Designing an antibody Fv against a Nostoc calcium-binding protein

The target, a calcium-binding protein from an unclassified Nostoc, or possibly one domain of it: MNQPDILTDYQIGEDDLAFQKQQLGIDIFNFQKGNSGNLAGNSNVLVLLDSFPNAAAAAKAIADNNAITSDRGLFVYFNTTLGFSRVVFSQDLSDGGAISVLGNLTNQTDPANLALFSSGDFTLT

The starting Fv: VH: EVKLVESGGGLVQPGGSRKLSCAASGFTFSNYHMAWVRQAPGKGPEWVAFINLNGTVSYYADTVTGRFTISRENAKNTLYLEMSSLRSEDTAMYYCARIYDDDTDNLLLDYWGQGTSVTVSS VL: DVVMTQTPLSLPVSLGDQASISCRSSQSLLRSNGYTYLHWYLQKPGQSPKLLIYKVSNRVSGVPDRFSGSGSGTDFTLKISRVEAEDLGVYFCSQTMGVPPTFGGGTKLEIK

This is the structural model for those sequences.
């Protein structure tokens, strides 16, 4: 029974979210931001501008978009049930692979602020 | 050790008011969502209210909406339930419960207090 | 809301017997992520409910291996392989597919 990391003061555009290449199985990040139905291609860091009640619903919306061909990756979404944004790892974004919530951004209580994310918010080490 | 201790219950007349408190210890209170759950004698538990970890989101059961208010003071490790316009059907043991939000989207009520009894009698 | 129905309401047993408690939900508890959000609690006499098993079959630390959970979709079972006196009380199933969580009405395990 695992609990996600809790970040109470993440500053979009100033801080970064750091991930280990070996733990994710990802060598390089490729970033996209947009509504889940509007994304396409094989980007492996997705910031979703539409909101969802849980990570499974967000993951399903990504998987239902046939234009997305990505494998392992991250997505960020605003959780309407909990009232803050979350960072999720997927084993297979395009096919609805197994997911694990990695982090809760508990100060990110306004879904509009997801539009401020950029590739600079995500770091592989 | 996780510990949740409710207080503030007792006997109250219909239409009356009560404020319940729950003192939390043994964990970082501000990292957890919390709930109030009640149990009438001989019945299963009934969820009453939910509050997220920072107090910005709350939900209520239809049976208590407009009459009950959940709140928290993270600096004091304390959860509250303000109850007004009490009815006989509100008679129950009231439990404070911690919600473990795991990495699978499971909002699990993993620890419950010992409860405080509220009796609404005419 | 998801309705949780337990059978039997009362289950008298002798010490050492196997006990089996059923729980049915009005909707599937399987989410698209492959997890099933069904849990079991024990409320011993005079106590609050305590979590025994989460997500169908995972025992909480300290729960004896004589407790096992199984099932899928809408039908679930809690088994106790050899009932002991400390197992007496009321067992509740519960679901956490979303807010609100809901609970079964309980099954009272009692020694005859």
């Amino acid at each position: 029974m695992n609990q996600p990391d809790i970040l109470t003061d993440y500053q979009i555009g100033e801080d970064d979210l750091a991930f280990q290449k070996q733990q994710l199985g990802i060598d390089i990040f490729n970033f996209q931001k947009g509504n889940s139905g509007n994304l396409a291609g094989n980007s492996n860091v997705l910031v979703l501008l539409d909101s969802f009640p849980n990570a499974a619903a967000a993951a399903k919306a990504i998987a239902d978009n046939n234009a997305i061909t990505s494998d392992r990756g991250l997505f960020v979404y605003f959780n309407t049930t909990l009232g803050f944004s979350r960072v999720v790892f997927s084993q297979d974004l395009s096919d609805g692979g197994a997911i694990s919530v990695l982090g809760n951004l508990t100060n990110q209580t306004d879904p509009a602020n997801l539009a401020l994310f950029s590739s600079g918010d995500f770091t592989l080490t | 050790e996780v510990k949740l201790v409710e207080s503030g219950g007792g006997l109250v007349q219909p239409g009356g008011s009560r404020k319940l408190s729950c003192a939390a210890s043994g964990f970082t209170f501000s990292n957890y969502h919390m709930a109030w759950v009640r149990q009438a004698p001989g019945k299963g538990p009934e969820w009453v209210a939910f509050i997220n970890l920072n107090g910005t989101v709350s939900y209520y059961a239809d049976t208590v909406t407009g009459r009950f208010t959940i709140s928290r003071e993270n600096a004091k490790n304390t959860l509250y339930l303000e109850m007004s316009s009490l009815r006989s059907e509100d008679t129950a043991m009231y439990y404070c419960a911690r919600i473990y939000d795991d990495d699978t989207d499971n909002l699990l009520l993993d620890y419950w207090g010992q409860g405080t009894s509220v009796t609404v009698s005419s | 809301d998801v309705v949780m129905t337990q059978t039997p309401l009362s289950l008298p047993v002798s010490l050492g017997d196997q006990a089996s408690i059923s729980c049915r939900s009005s909707q599937s508890l399987l989410r698209s992520n492959g997890y099933t959000y069904l849990h079991w609690y024990l409320q011993k006499p005079g106590q609050s409910p305590k979590l025994l098993i989460y997500k169908v079959s995972n025992r909480v630390s300290g729960v004896p291996d004589r407790f096992s959970g199984s099932g899928s979709g809408t039908d679930f079972t809690l088994k106790i392989s050899r009932v002991e006196a400390e197992d007496l009380g009321v067992y509740f199933c519960s679901q956490t597919m979303g807010v609100p969580p809901t609970f079964g009405g309980g099954t009272k395990l009692e020694i005859k």

The site includes the target's N-terminus (Met1 to Ile6), a helix beginning at Ala55, the Thr80 to Leu82 loop, and strands bearing Phe84, Arg86 and Val101. Every structure and binding effect described here is predicted by computation, not measured.

Antibody residues are marked VH or VL, and unmarked residues are the target's. Numbering is sequential along each chain. Each candidate is built on and compared with the baseline, the best design so far.

Problem: What does VH Leu53Thr, in CDR-H2, do to the starting design?

Solution: It comes out far behind in the prediction. The leucine packs against target Thr106, whereas the shorter, more polar threonine only grazes Thr106 and Phe84. A new hydrogen bond from VH Asp101 to Asn104 does not compensate, which suggests this spot needs nonpolar reach.

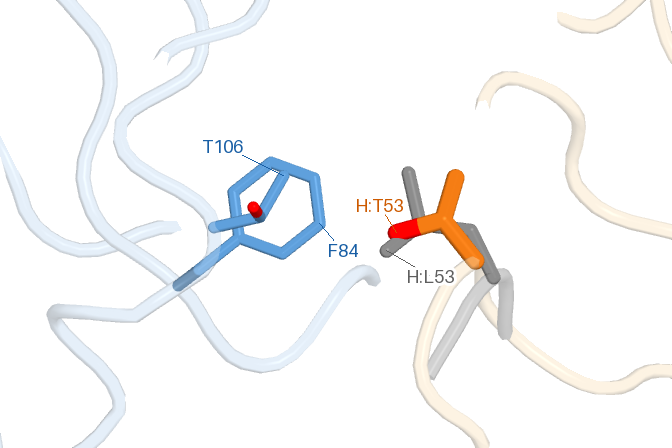
VH Leu53Thr beside Phe84 and Thr106, with the old side chain in gray, the new one in orange and target residues in blue. Throughout, dashed lines are the polar contacts of just the one model drawn; the text follows the consensus of the predictions, so the two can differ.

Problem: How does VH Asp102Arg, in CDR-H3, fare?

Solution: The prediction puts it far behind. The aspartate lies lightly against target Met1, Asn2, Pro4 and Arg86, and with arginine the complex cannot be modelled reliably. A long, positive side chain may be crowded here or repelled by Arg86.

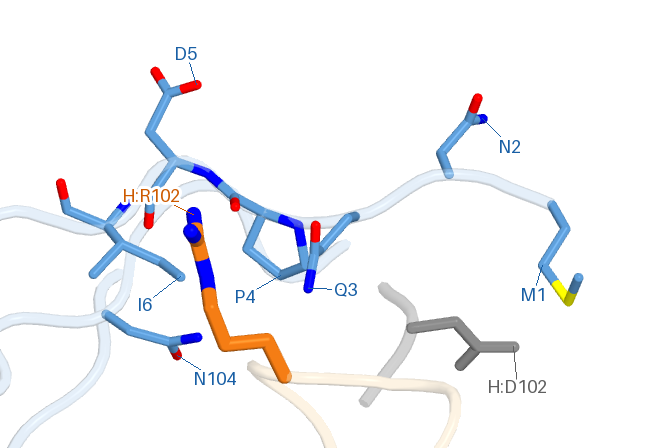
VH Asp102Arg laid onto the earlier design's pose, with target Met1 to Ile6 and Asn104.

Problem: What happens when VH Asp105Glu lengthens an acid in CDR-H3?

Solution: The candidate comes out about level in the prediction, so the baseline stays. Like aspartate, glutamate forms a salt bridge with target Arg86, hydrogen-bonds to the Ala55 backbone and packs on Asn54 and Ala55. It adds packing on Arg86 and Val101 and hydrogen bonds to Tyr77 and Asn79, but these bring no clear advantage.

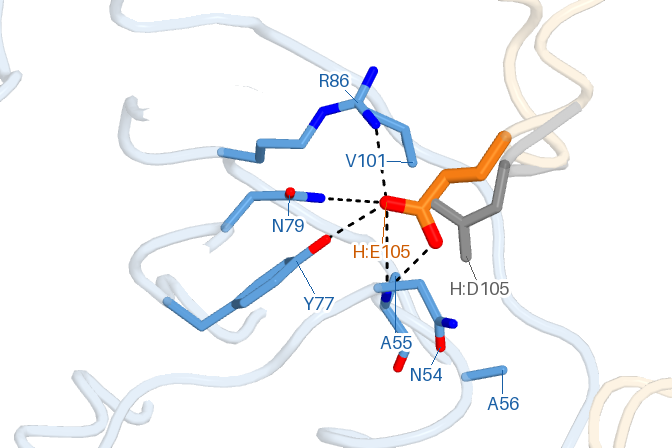
VH Asp105Glu with target Asn54, Ala55, Tyr77, Asn79, Arg86 and Val101.

Problem: What is the effect of VH Phe50His in CDR-H2?

Solution: It falls far behind in the prediction. Phenylalanine only brushes target Thr81 and Leu82, yet histidine leaves no dependable binding pose. Such light contact does not explain the loss; the nonpolar ring may support the surrounding antibody loops.

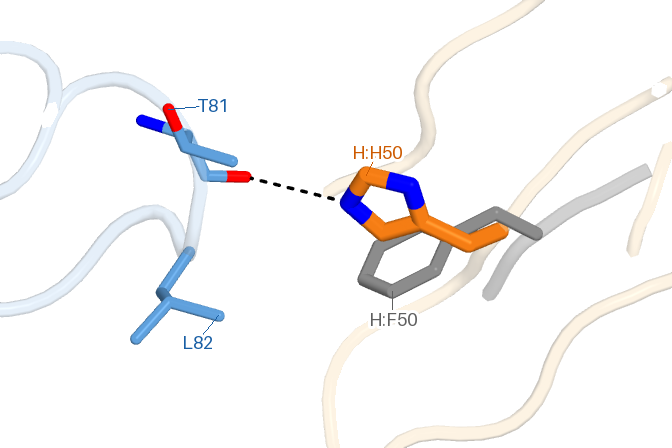
VH Phe50His near target Thr81 and Leu82.

Problem: Where does VH Tyr100Arg, in CDR-H3, place?

Solution: It comes out behind in the prediction. Tyrosine packs along target Met1, Asn2 and Gln3 and hydrogen-bonds to the backbone of Met1 and Gln3. Arginine loses the Asn2 packing and the Gln3 bond, although VH Tyr32 gains a bond to Gln3 and VH Asp101 to Asn104. The flat ring with its hydroxyl seems the better match for this stretch.

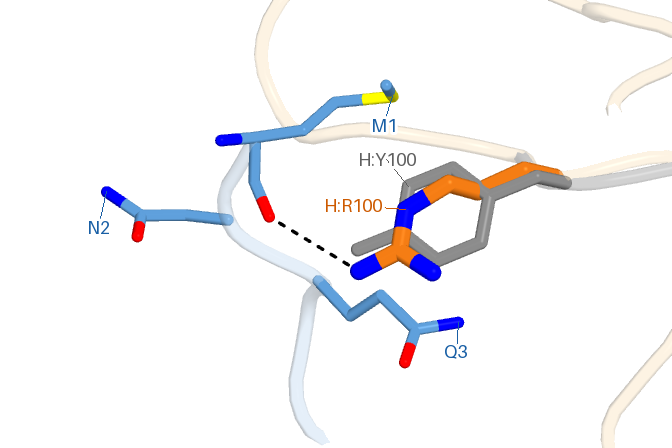
VH Tyr100Arg against target Met1, Asn2 and Gln3.

Problem: What comes of combining VH Tyr32Phe (CDR-H1), VH Asn106Leu (CDR-H3), and VL Thr96Ser and VL Pro100Gln (CDR-L3)?

Solution: The combination comes out ahead in the prediction and becomes the baseline. VH Phe32 skims target Gln3 as the tyrosine did, and VH Leu106 brings a nonpolar side chain into light contact with Met1, where asparagine had no lasting contact. Neither VL position engages the target steadily, before or after. VH Asp101 gains a hydrogen bond to Asn104, but no single mutation can be credited.

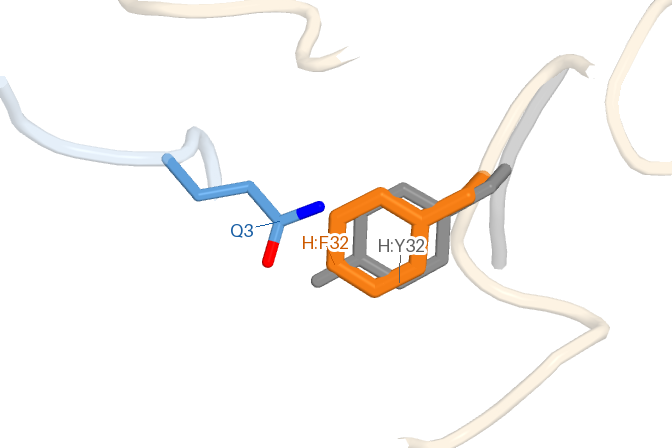
VH Tyr32Phe beside target Gln3.

Problem: How do VH Asn54Asp and VH Val57Ile (CDR-H2) fare together with VH Tyr100Leu and VL Ser32Arg (CDR-L1)?

Solution: They land far behind in the prediction. VH Asp54 loses the asparagine's hydrogen bond to the target Thr106 backbone, and VH Leu100 loses the tyrosine's backbone bonds and Asn2 packing. Neither new side chain can normally donate a hydrogen bond, which may matter. VH Ile57 stays in loose contact around Leu82, while VL Arg32 grazes like-charged Lys60. Packing on Ala56 and Val101 also disappears, so the cause cannot be narrowed down.

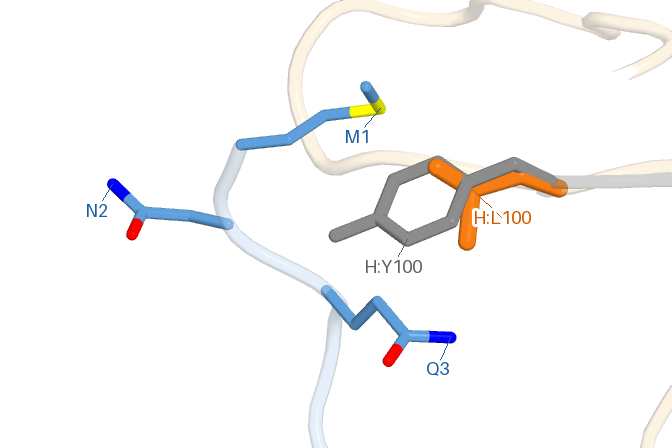
VH Tyr100Leu with target Met1, Asn2 and Gln3.

Problem: What about VH Leu53Asp and VH Tyr59Phe (CDR-H2), VH Leu108Met (CDR-H3) and VL Tyr54Phe (framework)?

Solution: This candidate trails far behind in the prediction, with no trustworthy pose. It puts a charge where VH Leu53 packs on target Thr106 and removes the VH Tyr59 hydroxyl, the likely source of a bond to the Thr81 backbone. The other mutations alter side chains resting on Met1. The earlier threonine result makes VH Asp53 a suspect, without proving it responsible.

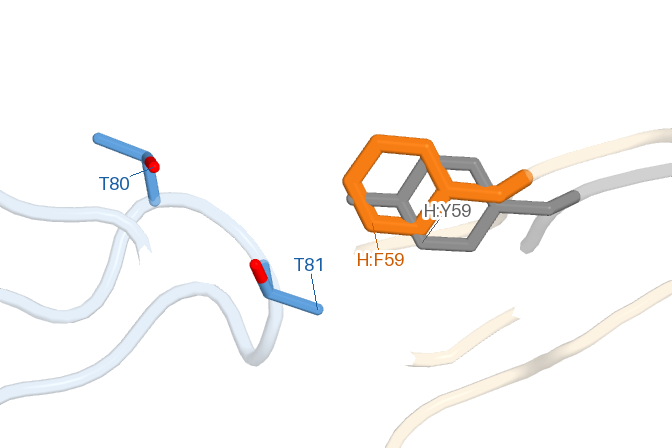
VH Tyr59Phe near target Thr80 and Thr81.

Problem: What does VH His33Asn do in CDR-H1?

Solution: The prediction places it behind. The histidine ring packs on target Leu82 and Phe84, while asparagine merely brushes Leu82. VH Val57 now packs on Leu82, but VH Leu107 loses its hold there, as does VL Arg31 on Ala56. A small amide probably covers this hydrophobic patch less well than a ring.

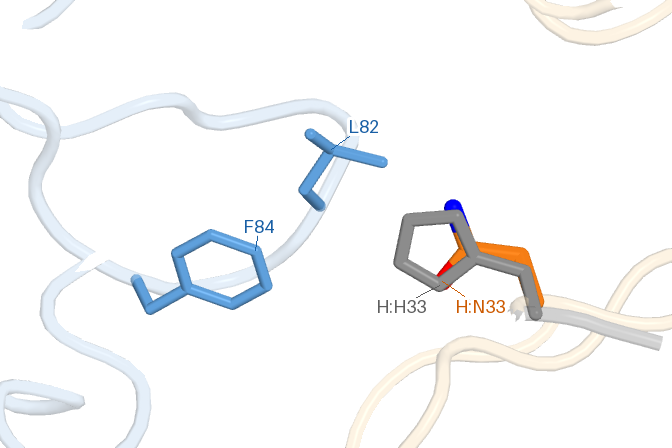
VH His33Asn beside target Leu82 and Phe84.

Problem: How does VH Thr56Leu, in CDR-H2, compare?

Solution: It finishes about even in the prediction and is not kept. Threonine has no steady contact, and leucine just reaches target Thr109. At the rim of the interface, the extra nonpolar surface apparently has little to pack against.

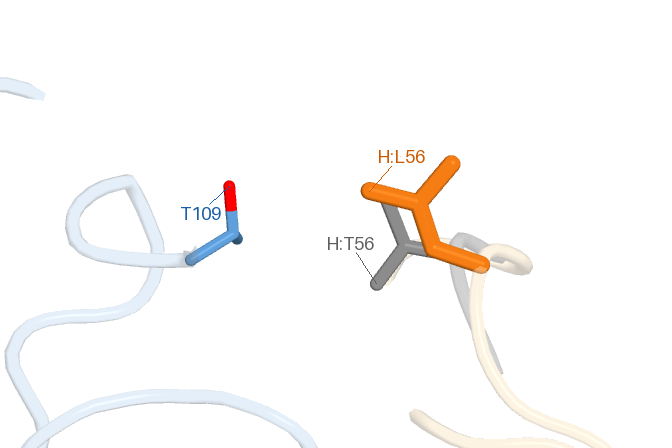
VH Thr56Leu near target Thr109.

Problem: What follows from VH Leu108Ile in CDR-H3?

Solution: It moves ahead in the prediction and becomes the baseline. Leucine packs on target Met1, whereas isoleucine touches it only lightly. VH Leu106 now packs on Met1, and VH Asp102 stops doing so. Branching closer to the backbone may settle the loop so that the methionine meets a more suitable nonpolar partner.

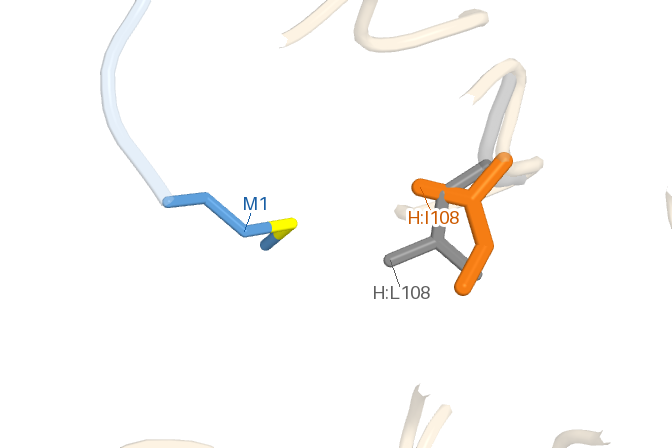
VH Leu108Ile beside target Met1.

Problem: How does VL Arg31Leu, in CDR-L1, perform?

Solution: This candidate comes out ahead in the prediction and is carried forward. Arginine packs on target Asn54 and Ala56 without a salt bridge, and leucine keeps only the Ala56 packing. The contacts alone do not explain the gain. Leucine may suit the alanine-rich helix better, and it avoids holding an unpaired charge against it.

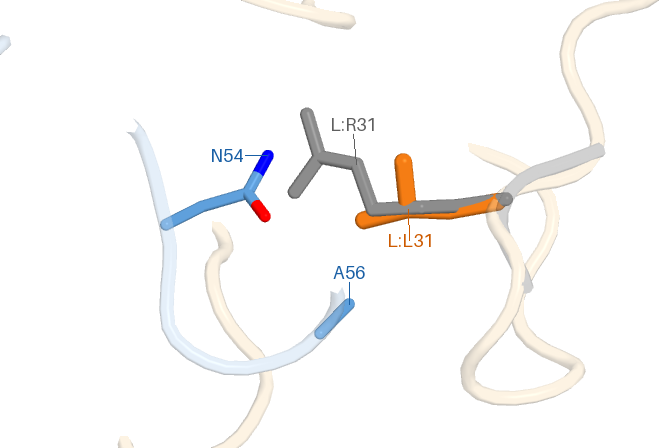
VL Arg31Leu with target Asn54 and Ala56.

Problem: What results from VH Phe32Met, VH Asn52Phe (CDR-H2), VH Asp105Ala and VL Ser32Trp together?

Solution: The set ends up far behind in the prediction, and its pose is uncertain. In the baseline, VH Asn52 hydrogen-bonds to the target Leu82 backbone, VL Ser32 bonds to the Ala56 backbone, and VH Asp105 pairs with Arg86. Bulky rings and an alanine replace these polar groups, and any of them could be costly. VH Phe32 only skims Gln3, but its mutation cannot be judged separately.

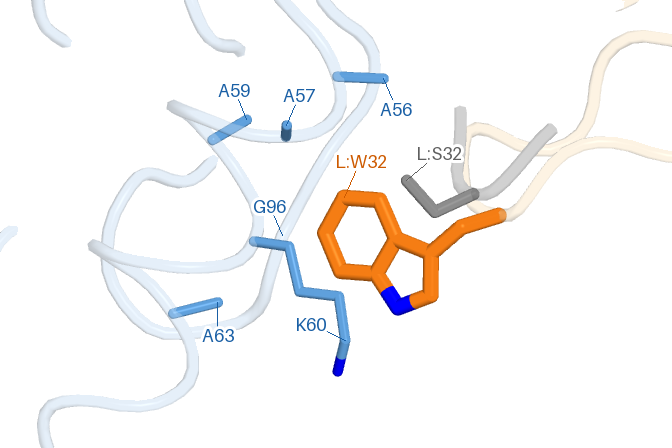
VL Ser32Trp near target Ala56, Ala57, Ala59, Lys60, Ala63 and Gly96.

Problem: And VH Phe32Val with VH Phe50Trp, VH Asp105Gly and VL Tyr54Met?

Solution: These also come out far behind in the prediction. VH Trp50 packs more closely on target Thr81 and Leu82, but VH Gly105 gives up the Arg86 salt bridge and the bonds to the helix backbone. VH Val32 loses touch with Gln3, and VL Met54 packs on Met1 without the tyrosine's hydrogen bond. Some contacts appear elsewhere, while CDR-H2 loses its bonds to Thr81 and Thr106. The missing acid is a plausible contributor among several.

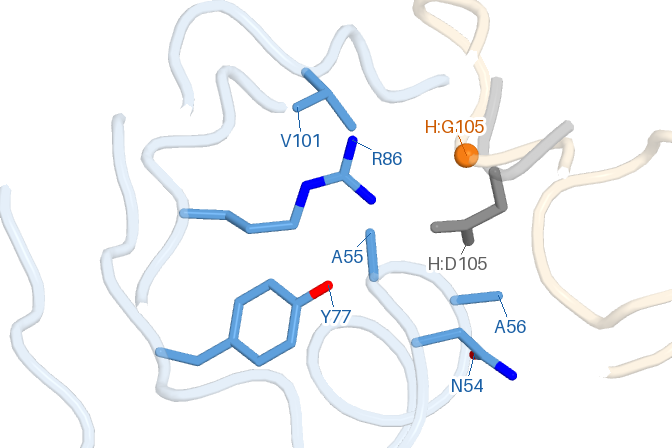
VH Asp105Gly with target Asn54, Ala55, Ala56, Tyr77, Arg86 and Val101.

Problem: What does VH Asn52Trp do on its own?

Solution: It drops far behind in the prediction. Asparagine hydrogen-bonds to the target Leu82 backbone, and with tryptophan no convincing pose emerges. As the earlier phenylalanine candidate also suggests, there may be no room for a ring so close to the target loop.

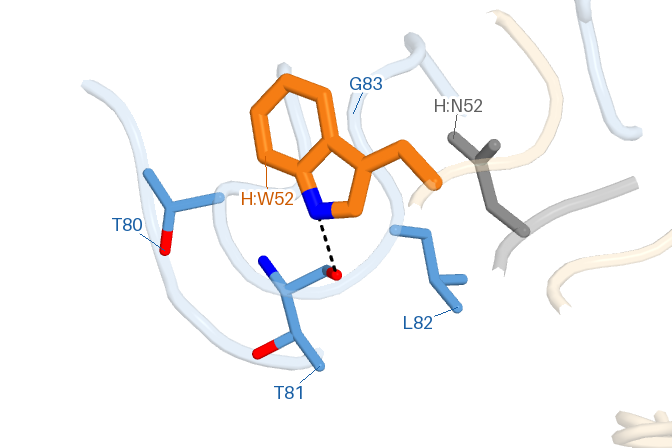
VH Asn52Trp beside target Thr80, Thr81, Leu82 and Gly83.

Problem: What happens when VH Asp105Asn swaps an acid for an amide?

Solution: The prediction leaves it far behind. Asparagine still packs on target Asn54, but an ordinary hydrogen bond replaces the Arg86 salt bridge, and the bonds to the Ala55 and Ala56 backbone vanish. VH Asp103 also loses its packing on Asn2 and Val101 and its bond to Ser100. Since glutamate holds level and every candidate with a neutral residue here falls far behind, the negative charge appears to be what matters.

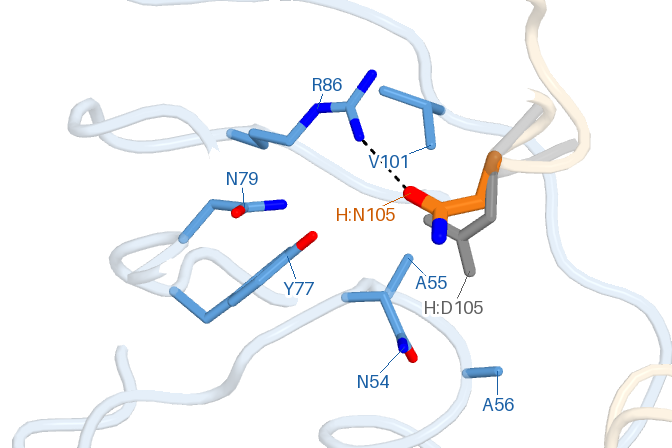
VH Asp105Asn with target Asn54, Ala55, Ala56 and Arg86.

Problem: How does VL Tyr54Phe fare alone?

Solution: It comes out roughly level in the prediction, and the tyrosine stays. Phenylalanine loses the hydrogen bond to the target Met1 backbone but keeps the packing. The hydroxyl seems dispensable, so this mutation is unlikely to explain the earlier combined loss by itself.

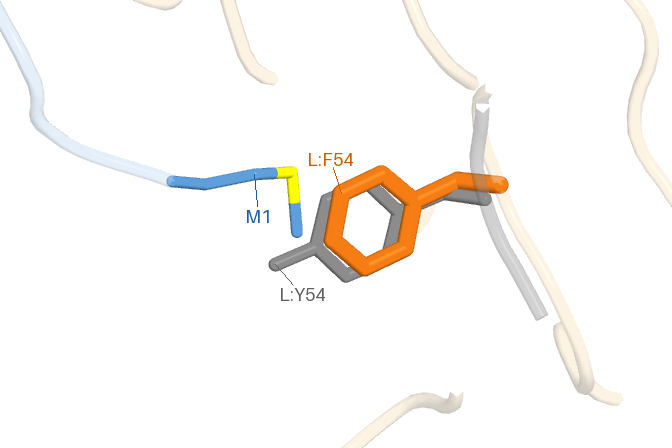
VL Tyr54Phe beside target Met1.

The best design overall: VH: EVKLVESGGGLVQPGGSRKLSCAASGFTFSNFHMAWVRQAPGKGPEWVAFINLNGTVSYYADTVTGRFTISRENAKNTLYLEMSSLRSEDTAMYYCARIYDDDTDLLILDYWGQGTSVTVSS VL: DVVMTQTPLSLPVSLGDQASISCRSSQSLLLSNGYTYLHWYLQKPGQSPKLLIYKVSNRVSGVPDRFSGSGSGTDFTLKISRVEAEDLGVYFCSQSMGVQPTFGGGTKLEIK

It carries VH Tyr32Phe, VH Asn106Leu, VH Leu108Ile, VL Arg31Leu, VL Thr96Ser and VL Pro100Gln. It comes out far ahead of the start in the prediction, with a confidently modelled interface.

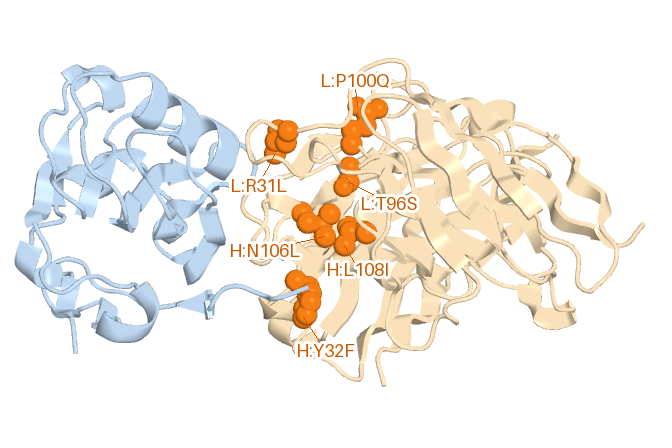
The final complex, with the target in pale blue, the Fv in pale orange and side chains that differ from the start as orange spheres.

Against this target, the predictions favor an acidic CDR-H3. VH Asp101 and an acid at VH 105 pair with Arg86, while VH Asp103 bonds backbone to backbone with Asn2 and Val101. The target's N-terminus suits tyrosine at VH 100, an aromatic ring at VL 54, and the nonpolar pairing of VH Leu106 and VH Ile108.

Around Leu82, Phe84 and Thr106, the predictions favor the rings of VH His33 and VH Phe50 and the reach of VH Leu53, with VH Leu107 adding packing. VH Asn52, VH Asn54 and VH Tyr59 supply hydrogen bonds to the target backbone, though only the first is tested alone. At Ala56, leucine is preferred to arginine at VL 31.

The changes they disfavor are a neutral residue at VH 105, arginine at VH 100 or VH 102, a bulky ring at VH 52, and smaller, polar replacements at VH 33, VH 50 or VH 53.